The starting design was an antibody Fv modelled against a bacterial DUF503 domain-containing protein, with its loops lying across the target's strands and an adjacent helix. Every structure and binding outcome here came from a predictive model, and none was measured. HC and LC denote the antibody's heavy and light chains, each numbered sequentially.

Target sequence: MLIGILTVELFIPDSRSLKDKRAVVKGLKERLRHRFNVSVVETNYHELWQRTEIKFLMGGMSKKLLDSTFDSIVSFIANANNGSILGDYFIEVI

Starting design: VH: QVQLVQSGGGVVQPRRSLRLSCAASGFTFRYYKMHWVRQAPGKGLEWVAVIMRVSSIKYYADSVKGRFTVSRDNSKNTLYLQMNSLRAEDTSVYYCARQLFVNGNSGGLLVRLATWGQGTLVTVSS VL: QPVLTQPPSASGSPGQRVTISCSGSSSKVDLNSVNWYQQLPGTAPKLLIYSASYRASGVPDRFSGSKSGTSASLAISGLQSEDEAVYYCAAKDAPQLVMWVFGGGTKLTVL

Computed backbone of the complex, before any changes:
Amino acid sequence: MLIGILTVELFIPDSRSLKDKRAVVKGLKERLRHRFNVSVVETNYHELWQRTEIKFLMGGMSKKLLDSTFDSIVSFIANANNGSILGDYFIEVI
Amino acid sequence: QVQLVQSGGGVVQPRRSLRLSCAASGFTFRYYKMHWVRQAPGKGLEWVAVIMRVSSIKYYADSVKGRFTVSRDNSKNTLYLQMNSLRAEDTSVYYCARQLFVNGNSGGLLVRLATWGQGTLVTVSS
Amino acid sequence: QPVLTQPPSASGSPGQRVTISCSGSSSKVDLNSVNWYQQLPGTAPKLLIYSASYRASGVPDRFSGSKSGTSASLAISGLQSEDEAVYYCAAKDAPQLVMWVFGGGTKLTVL
Repeated sequence: MLIGILTVELFIPDSRSLKDKRAVVKGLKERLRHRFNVSVVETNYHELWQRTEIKFLMGGMSKKLLDSTFDSIVSFIANANNGSILGDYFIEVI
Repeated sequence: QVQLVQSGGGVVQPRRSLRLSCAASGFTFRYYKMHWVRQAPGKGLEWVAVIMRVSSIKYYADSVKGRFTVSRDNSKNTLYLQMNSLRAEDTSVYYCARQLFVNGNSGGLLVRLATWGQGTLVTVSS
Repeated sequence: QPVLTQPPSASGSPGQRVTISCSGSSSKVDLNSVNWYQQLPGTAPKLLIYSASYRASGVPDRFSGSKSGTSASLAISGLQSEDEAVYYCAAKDAPQLVMWVFGGGTKLTVL
């Protein structure tokens, strides 16, 4: 069994409070969980108004499928048009 | 052995176009973000562009935005830089570079441009 | 104009220690991401240090990096004649962390 980990950094430039950021992040997490069979966790920058790090975890038997799913998640985030801007991202399969 | 081998440079007139190529070997090309960095003669390094492993996700320096297009062909393990509307200030040695990521259990993103091509000279001269 | 500032030159005698600084505003760059590169004439840059303090594979331990406040530093101890080169710092842009910003370079002369 393989474990895939996608790490995504997001910038929310119009956020002016933790409440503003939480609304954007919560909405994005809900859309992602609905569309993809992944665990979704905010993992860093909890105290920053305009920045977050989100990790996605997925188990599978195929590295190709894990990679394809994570590439689809990244594309979804890049096109979400929800006030967040995709920063850097990284995929690890263990 | 990891290698980036560049081609496509030369002397061109202003307002003309040129395409640079960067052929990769010794690693799984499609998994890596790729960058272009340039250096004008006698000057410092200037970052130009990045293309992510999702090939539609691209970013550019302001100095080249709208004129240059980075692309990749994962079936040919090749990175490209299409340079349109060339200007004298685009005269540089152009390097391609592979971004590496190493993350342990402690978090944070340990990123770097570890592998560089040999460089390709582009001279824009009337 | 330069987002990352380096001294244009530095010098030292063989066996000495030289420090090269790299400073920038935290609003424009992430100093936790600082890389250091060595460039010999006519060659591509070579990675020495990444993420401020990690040495790249094959780089001698006389090269070290550190970060303090708004500044990062490259230290070269036991200076050797082959260390004569141009040294560049680079850091990720602060708003998006996807673009690299390079310092202007420091020409190191070994006396």

The interface centred on the target strand from Ile85 to Glu92. HC Lys33 and LC Lys92 formed salt bridges with target Asp88, HC Met52 lay against target Tyr89, and HC Phe101 covered target Phe90. HC Arg53 paired with Asp67 and Asp71 on the target helix.

Round 1 tested HC F101Y in CDR-H3, which scored level with the starting design. Tyrosine rested on target Phe90 as phenylalanine had, and HC Asn103 gained a hydrogen bond to target Glu92. The added hydroxyl found no partner, and the starting design remained the reference, the best design so far.

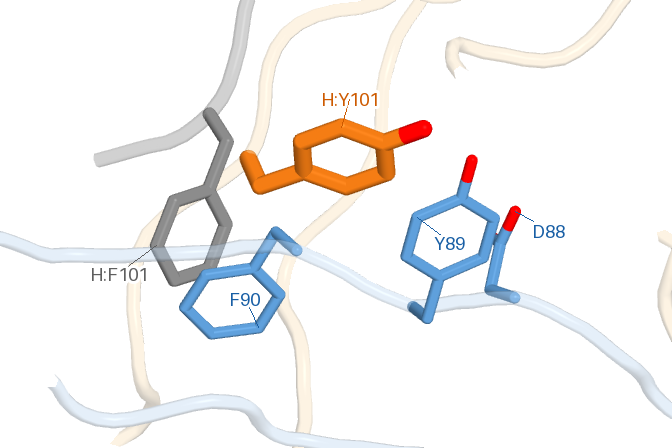
HC F101Y near target Asp88, Tyr89 and Phe90, with the old side chain in gray, the new one in orange and target residues in blue. Dashes in these pictures mark polar contacts in a single prediction; the text counts only contacts that most of the models share.

In round 2, HC R53G in CDR-H2 was predicted to be harmless but no improvement, and was not kept. Glycine preserved the backbone hydrogen bond to target Tyr89 while giving up the salt bridges to Asp67 and Asp71 and the packing against Tyr89 and Ile91. HC Arg30 took over both aspartates and HC Tyr31 reached target Ile91, which probably offset the loss.

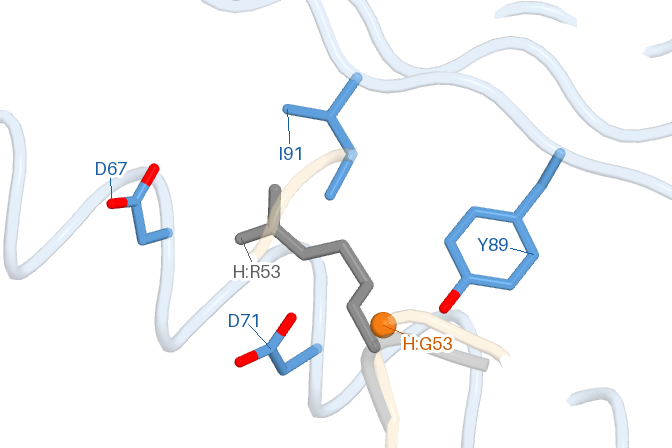
HC R53G with target Asp67, Asp71, Tyr89 and Ile91.

Round 3 introduced HC F101V, which was superior by the score and became the reference. Valine still contacted target Phe90, although HC Val111 no longer did, and HC Asn103 gained hydrogen bonds to target Thr7, Lys55 and Glu92. A compact hydrophobic side chain may have let the loop settle against the strands better than either aromatic ring allowed.

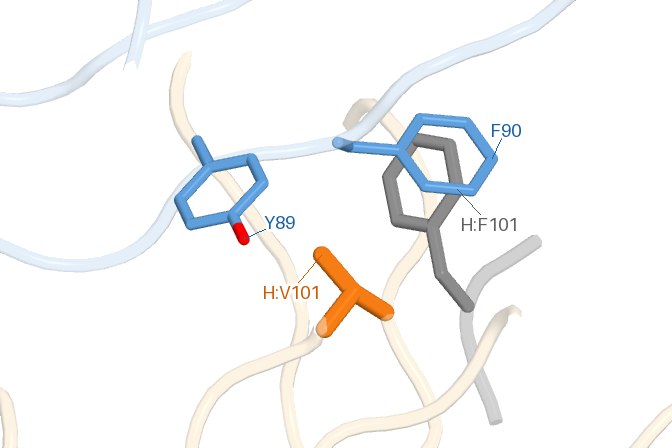
HC F101V beside target Tyr89 and Phe90.

Round 4, LC V98M in CDR-L3, made no appreciable difference to the score and was set aside. Valine had touched target Gly87, and the longer methionine extended to Asp88 as well. Extra nonpolar contact with that charged residue apparently offered little.

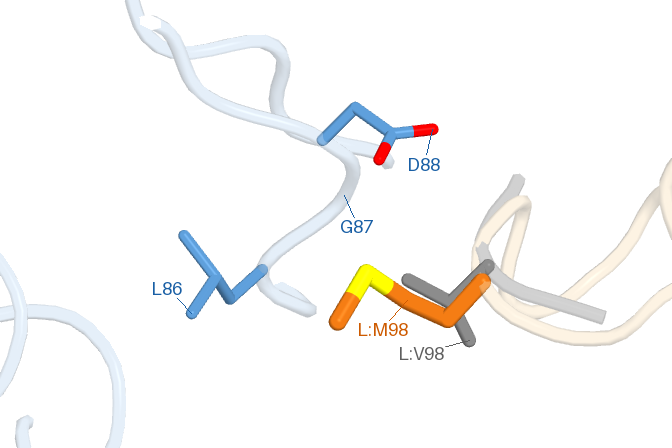
LC V98M along target Leu86, Gly87 and Asp88.

Round 5 made the CDR-H3 replacement HC G108D, which was predicted to destabilize the complex. The glycine backbone had hydrogen-bonded to target Glu53, whereas aspartate only grazed Asn44, Tyr45 and Glu53. Neighbouring HC Leu109 also lost its backbone bond to target Glu9. An acidic side chain plausibly pushed the loop away from these glutamates, and glycine stayed.

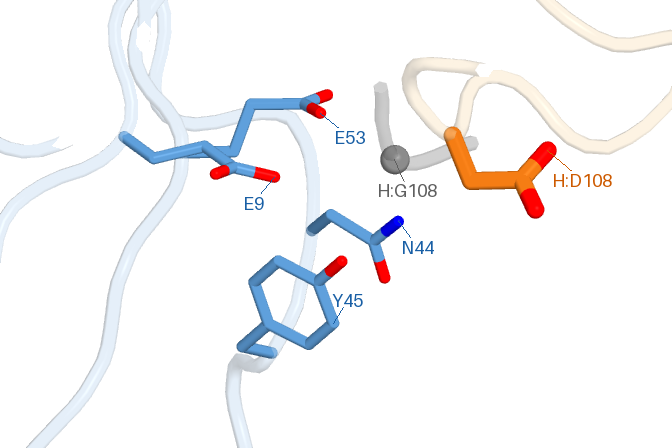
HC G108D among target Glu9, Asn44, Tyr45 and Glu53.

With HC L109A in round 6, the antibody was less likely to bind, by the model. Leucine had spanned target Thr7, Glu9, Asp88 and Tyr89, with a backbone bond to Glu9, but alanine met only Phe90. The bonds from HC Gly108 to target Glu53 and from HC Asn103 to target Lys55 disappeared too. Leucine, which was retained, seemed to anchor this stretch of the loop.

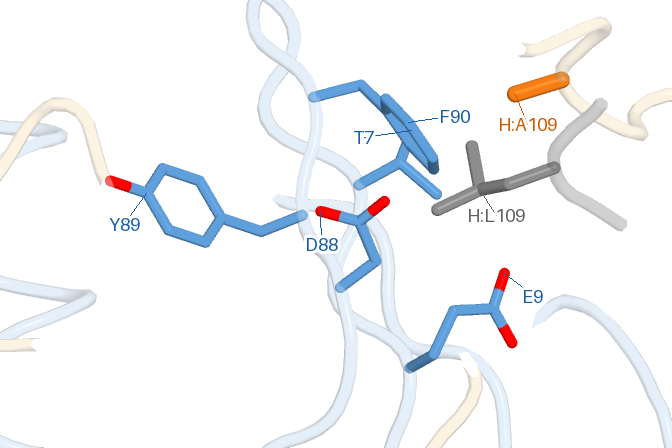
HC L109A with target Thr7, Glu9, Asp88, Tyr89 and Phe90.

In round 7, LC Q96R was neutral by the score, leaving the reference unchanged. Glutamine and arginine both leaned on target Ile85, presumably through their aliphatic stems, and the new charge formed no salt bridge.

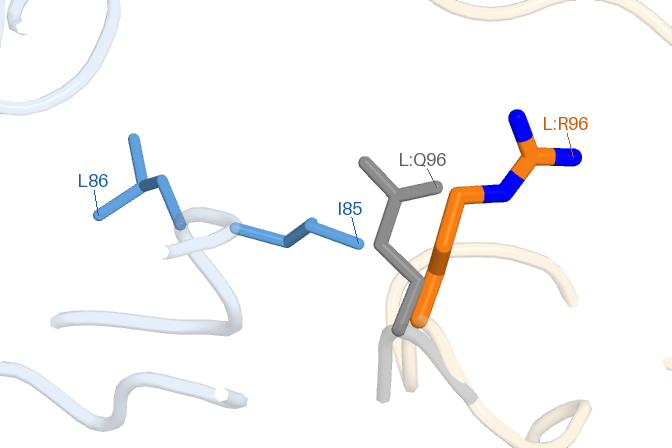
LC Q96R next to target Ile85 and Leu86.

Round 8 tested HC N103T, which was predicted to be harmless and was not adopted. Asparagine's hydrogen bonds to target Thr7, Lys55 and Glu92 gave way to glancing contact with those residues and Phe90. This suggested that the bonds were worth little, and that they were unlikely to explain the gain in round 3 by themselves.

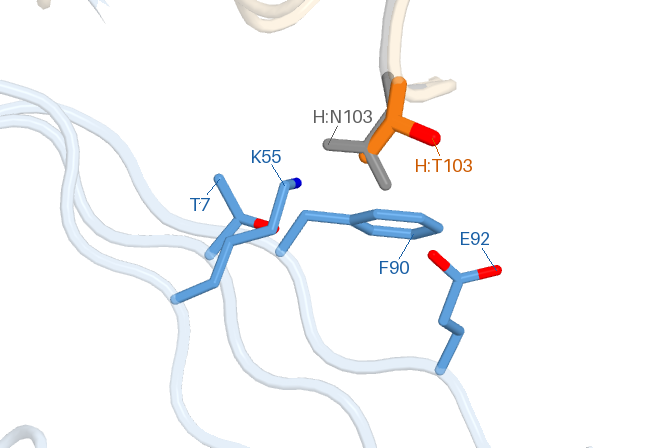
HC N103T facing target Thr7, Lys55, Phe90 and Glu92.

HC R53W, in round 9, was inferior by the score and was dropped. Tryptophan lay against target Leu6, Tyr89, Phe90 and Ile91 and hydrogen-bonded to Asp71, but could not make arginine's salt bridges. Farther off, HC Leu109 lost its bond to target Glu9 and its contact with Tyr89. Since glycine had been tolerated here, albeit in an earlier reference, the ring's bulk was a likelier cause than the missing charge.

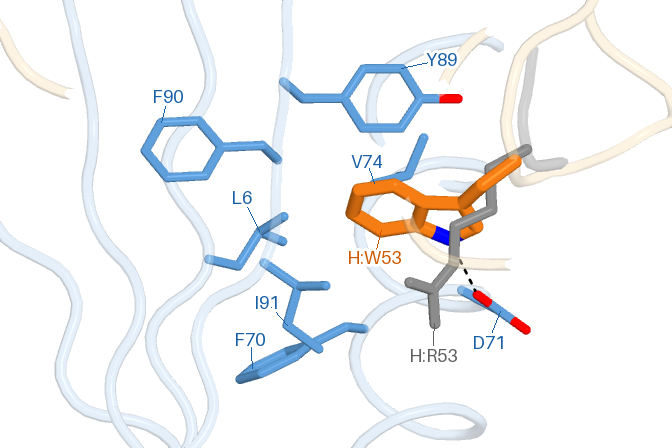
HC R53W amid target Leu6, Phe70, Asp71, Val74, Tyr89, Phe90 and Ile91.

Round 10 introduced LC P95I in CDR-L3, which was predicted to stabilize the complex greatly and joined HC F101V in the reference. Proline had only brushed target Phe11 and Ile85 in the previous reference. Isoleucine sat against Phe11, and LC Leu97 gained contacts with target Phe11 and Gly87. Better hydrophobic cover of the aromatic ring probably outweighed the loss of backbone bonds from HC Arg53 and Val54 to target Tyr89.

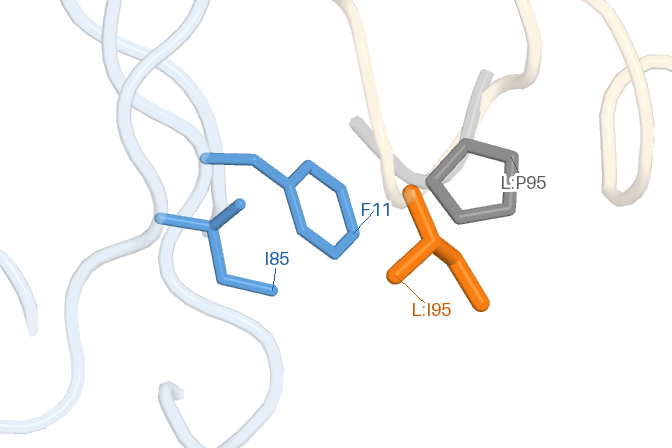
LC P95I beside target Phe11 and Ile85.

In round 11, HC V102E left the antibody about as likely to bind, by the model, and the reference stood. Both side chains merely skimmed target Phe90, so the position seemed too peripheral for the charge to matter.

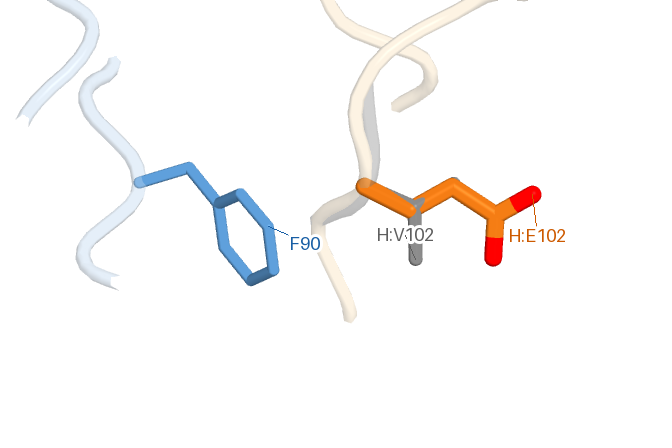
HC V102E near target Phe90.

Round 12 tested HC G108K, which was predicted to be harmful and was discarded. Lysine reached target Asn44 and Tyr45, but the backbone bonds from this position to target Glu53 and from HC Leu109 to target Glu9 were lost. Opposite charges had now broken the same bonds, pointing to a need for glycine's small size or backbone freedom.

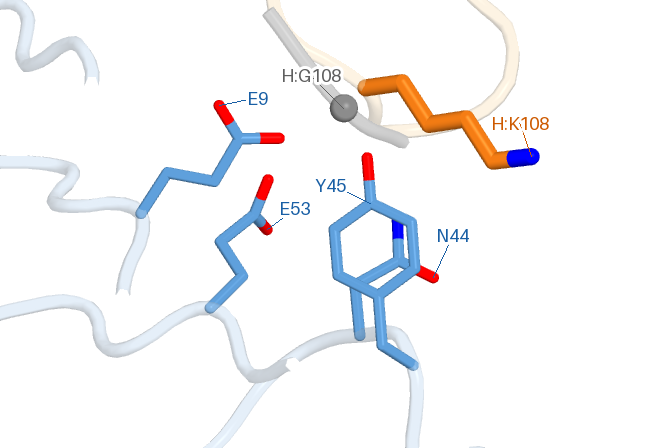
HC G108K among target Glu9, Asn44, Tyr45 and Glu53.

Round 13, LC V34A in CDR-L1, scored on a par with the reference and was not carried forward. Neither residue made lasting contact with the target.

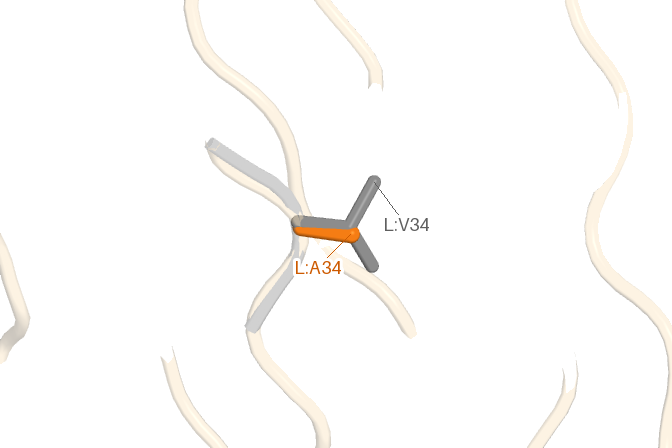
LC V34A, with no target residue close enough to be drawn.

In round 14, HC K33D in CDR-H1 was predicted to be helpful and entered the reference. Lysine had formed a salt bridge with target Asp88 and had both touched Tyr89 and bonded to its backbone. Aspartate instead put a negative charge near Asp88, so the local contacts did not explain the gain. It may have come from CDR-H2, where HC Met52 and Ile57 now met target Leu86 and HC Val54 regained target Val74.

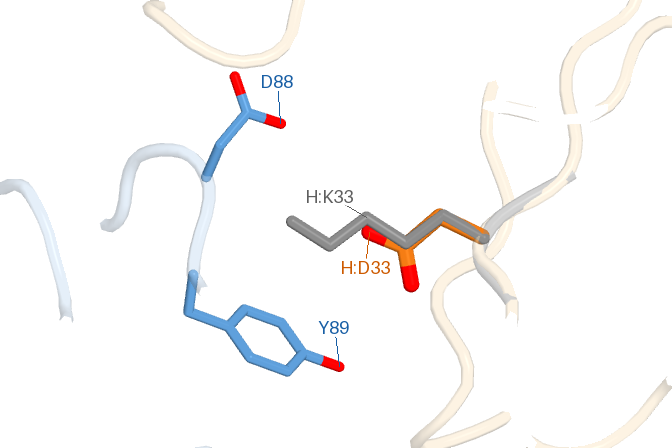
HC K33D beside target Asp88 and Tyr89.

Round 15 tested LC K92N in CDR-L3, which was far inferior by the score. Lysine had formed a salt bridge with target Asp88, but the model could not place the variant reliably, so its contacts were unknown. With HC Asp33 also near that aspartate, the lysine may have been needed to balance the clustered negative charge.

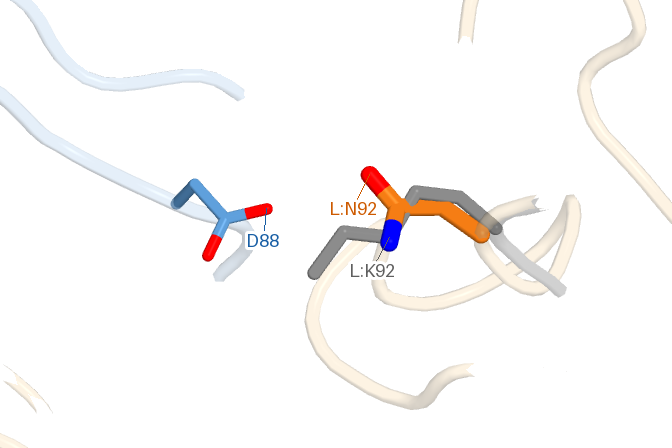
LC K92N near target Asp88, with the variant laid onto the reference's pose.

The best design overall combined HC F101V, HC K33D and LC P95I. It was far superior to the start by the score, and its interface was predicted with confidence.

Final design: VH: QVQLVQSGGGVVQPRRSLRLSCAASGFTFRYYDMHWVRQAPGKGLEWVAVIMRVSSIKYYADSVKGRFTVSRDNSKNTLYLQMNSLRAEDTSVYYCARQLVVNGNSGGLLVRLATWGQGTLVTVSS VL: QPVLTQPPSASGSPGQRVTISCSGSSSKVDLNSVNWYQQLPGTAPKLLIYSASYRASGVPDRFSGSKSGTSASLAISGLQSEDEAVYYCAAKDAIQLVMWVFGGGTKLTVL

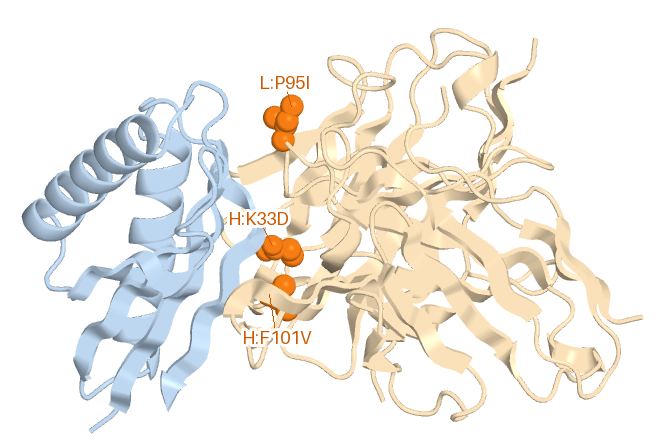
The whole final complex, with the target in pale blue, the antibody in pale orange and side chains that differ from the start as orange spheres.

Against this target, the predictions favored hydrophobic cover of the strands: isoleucine at LC 95 on target Phe11, a compact valine rather than an aromatic ring at HC 101 on target Phe90, and leucine at HC 109 across target Thr7, Glu9, Asp88 and Tyr89. They also favored glycine at HC 108, with its backbone bond to target Glu53, and lysine at LC 92 as the partner of target Asp88. With that lysine present, aspartate was preferred to lysine at HC 33, accompanied by nonpolar CDR-H2 contacts with target Val74 and Leu86.

HC 102 and 103 and LC 34, 96 and 98 tolerated the replacements tried without benefit. The changes to avoid, by the model, were a charged side chain at HC 108, trimming HC 109 to alanine, a bulky tryptophan at HC 53 and, above all, giving up the lysine at LC 92.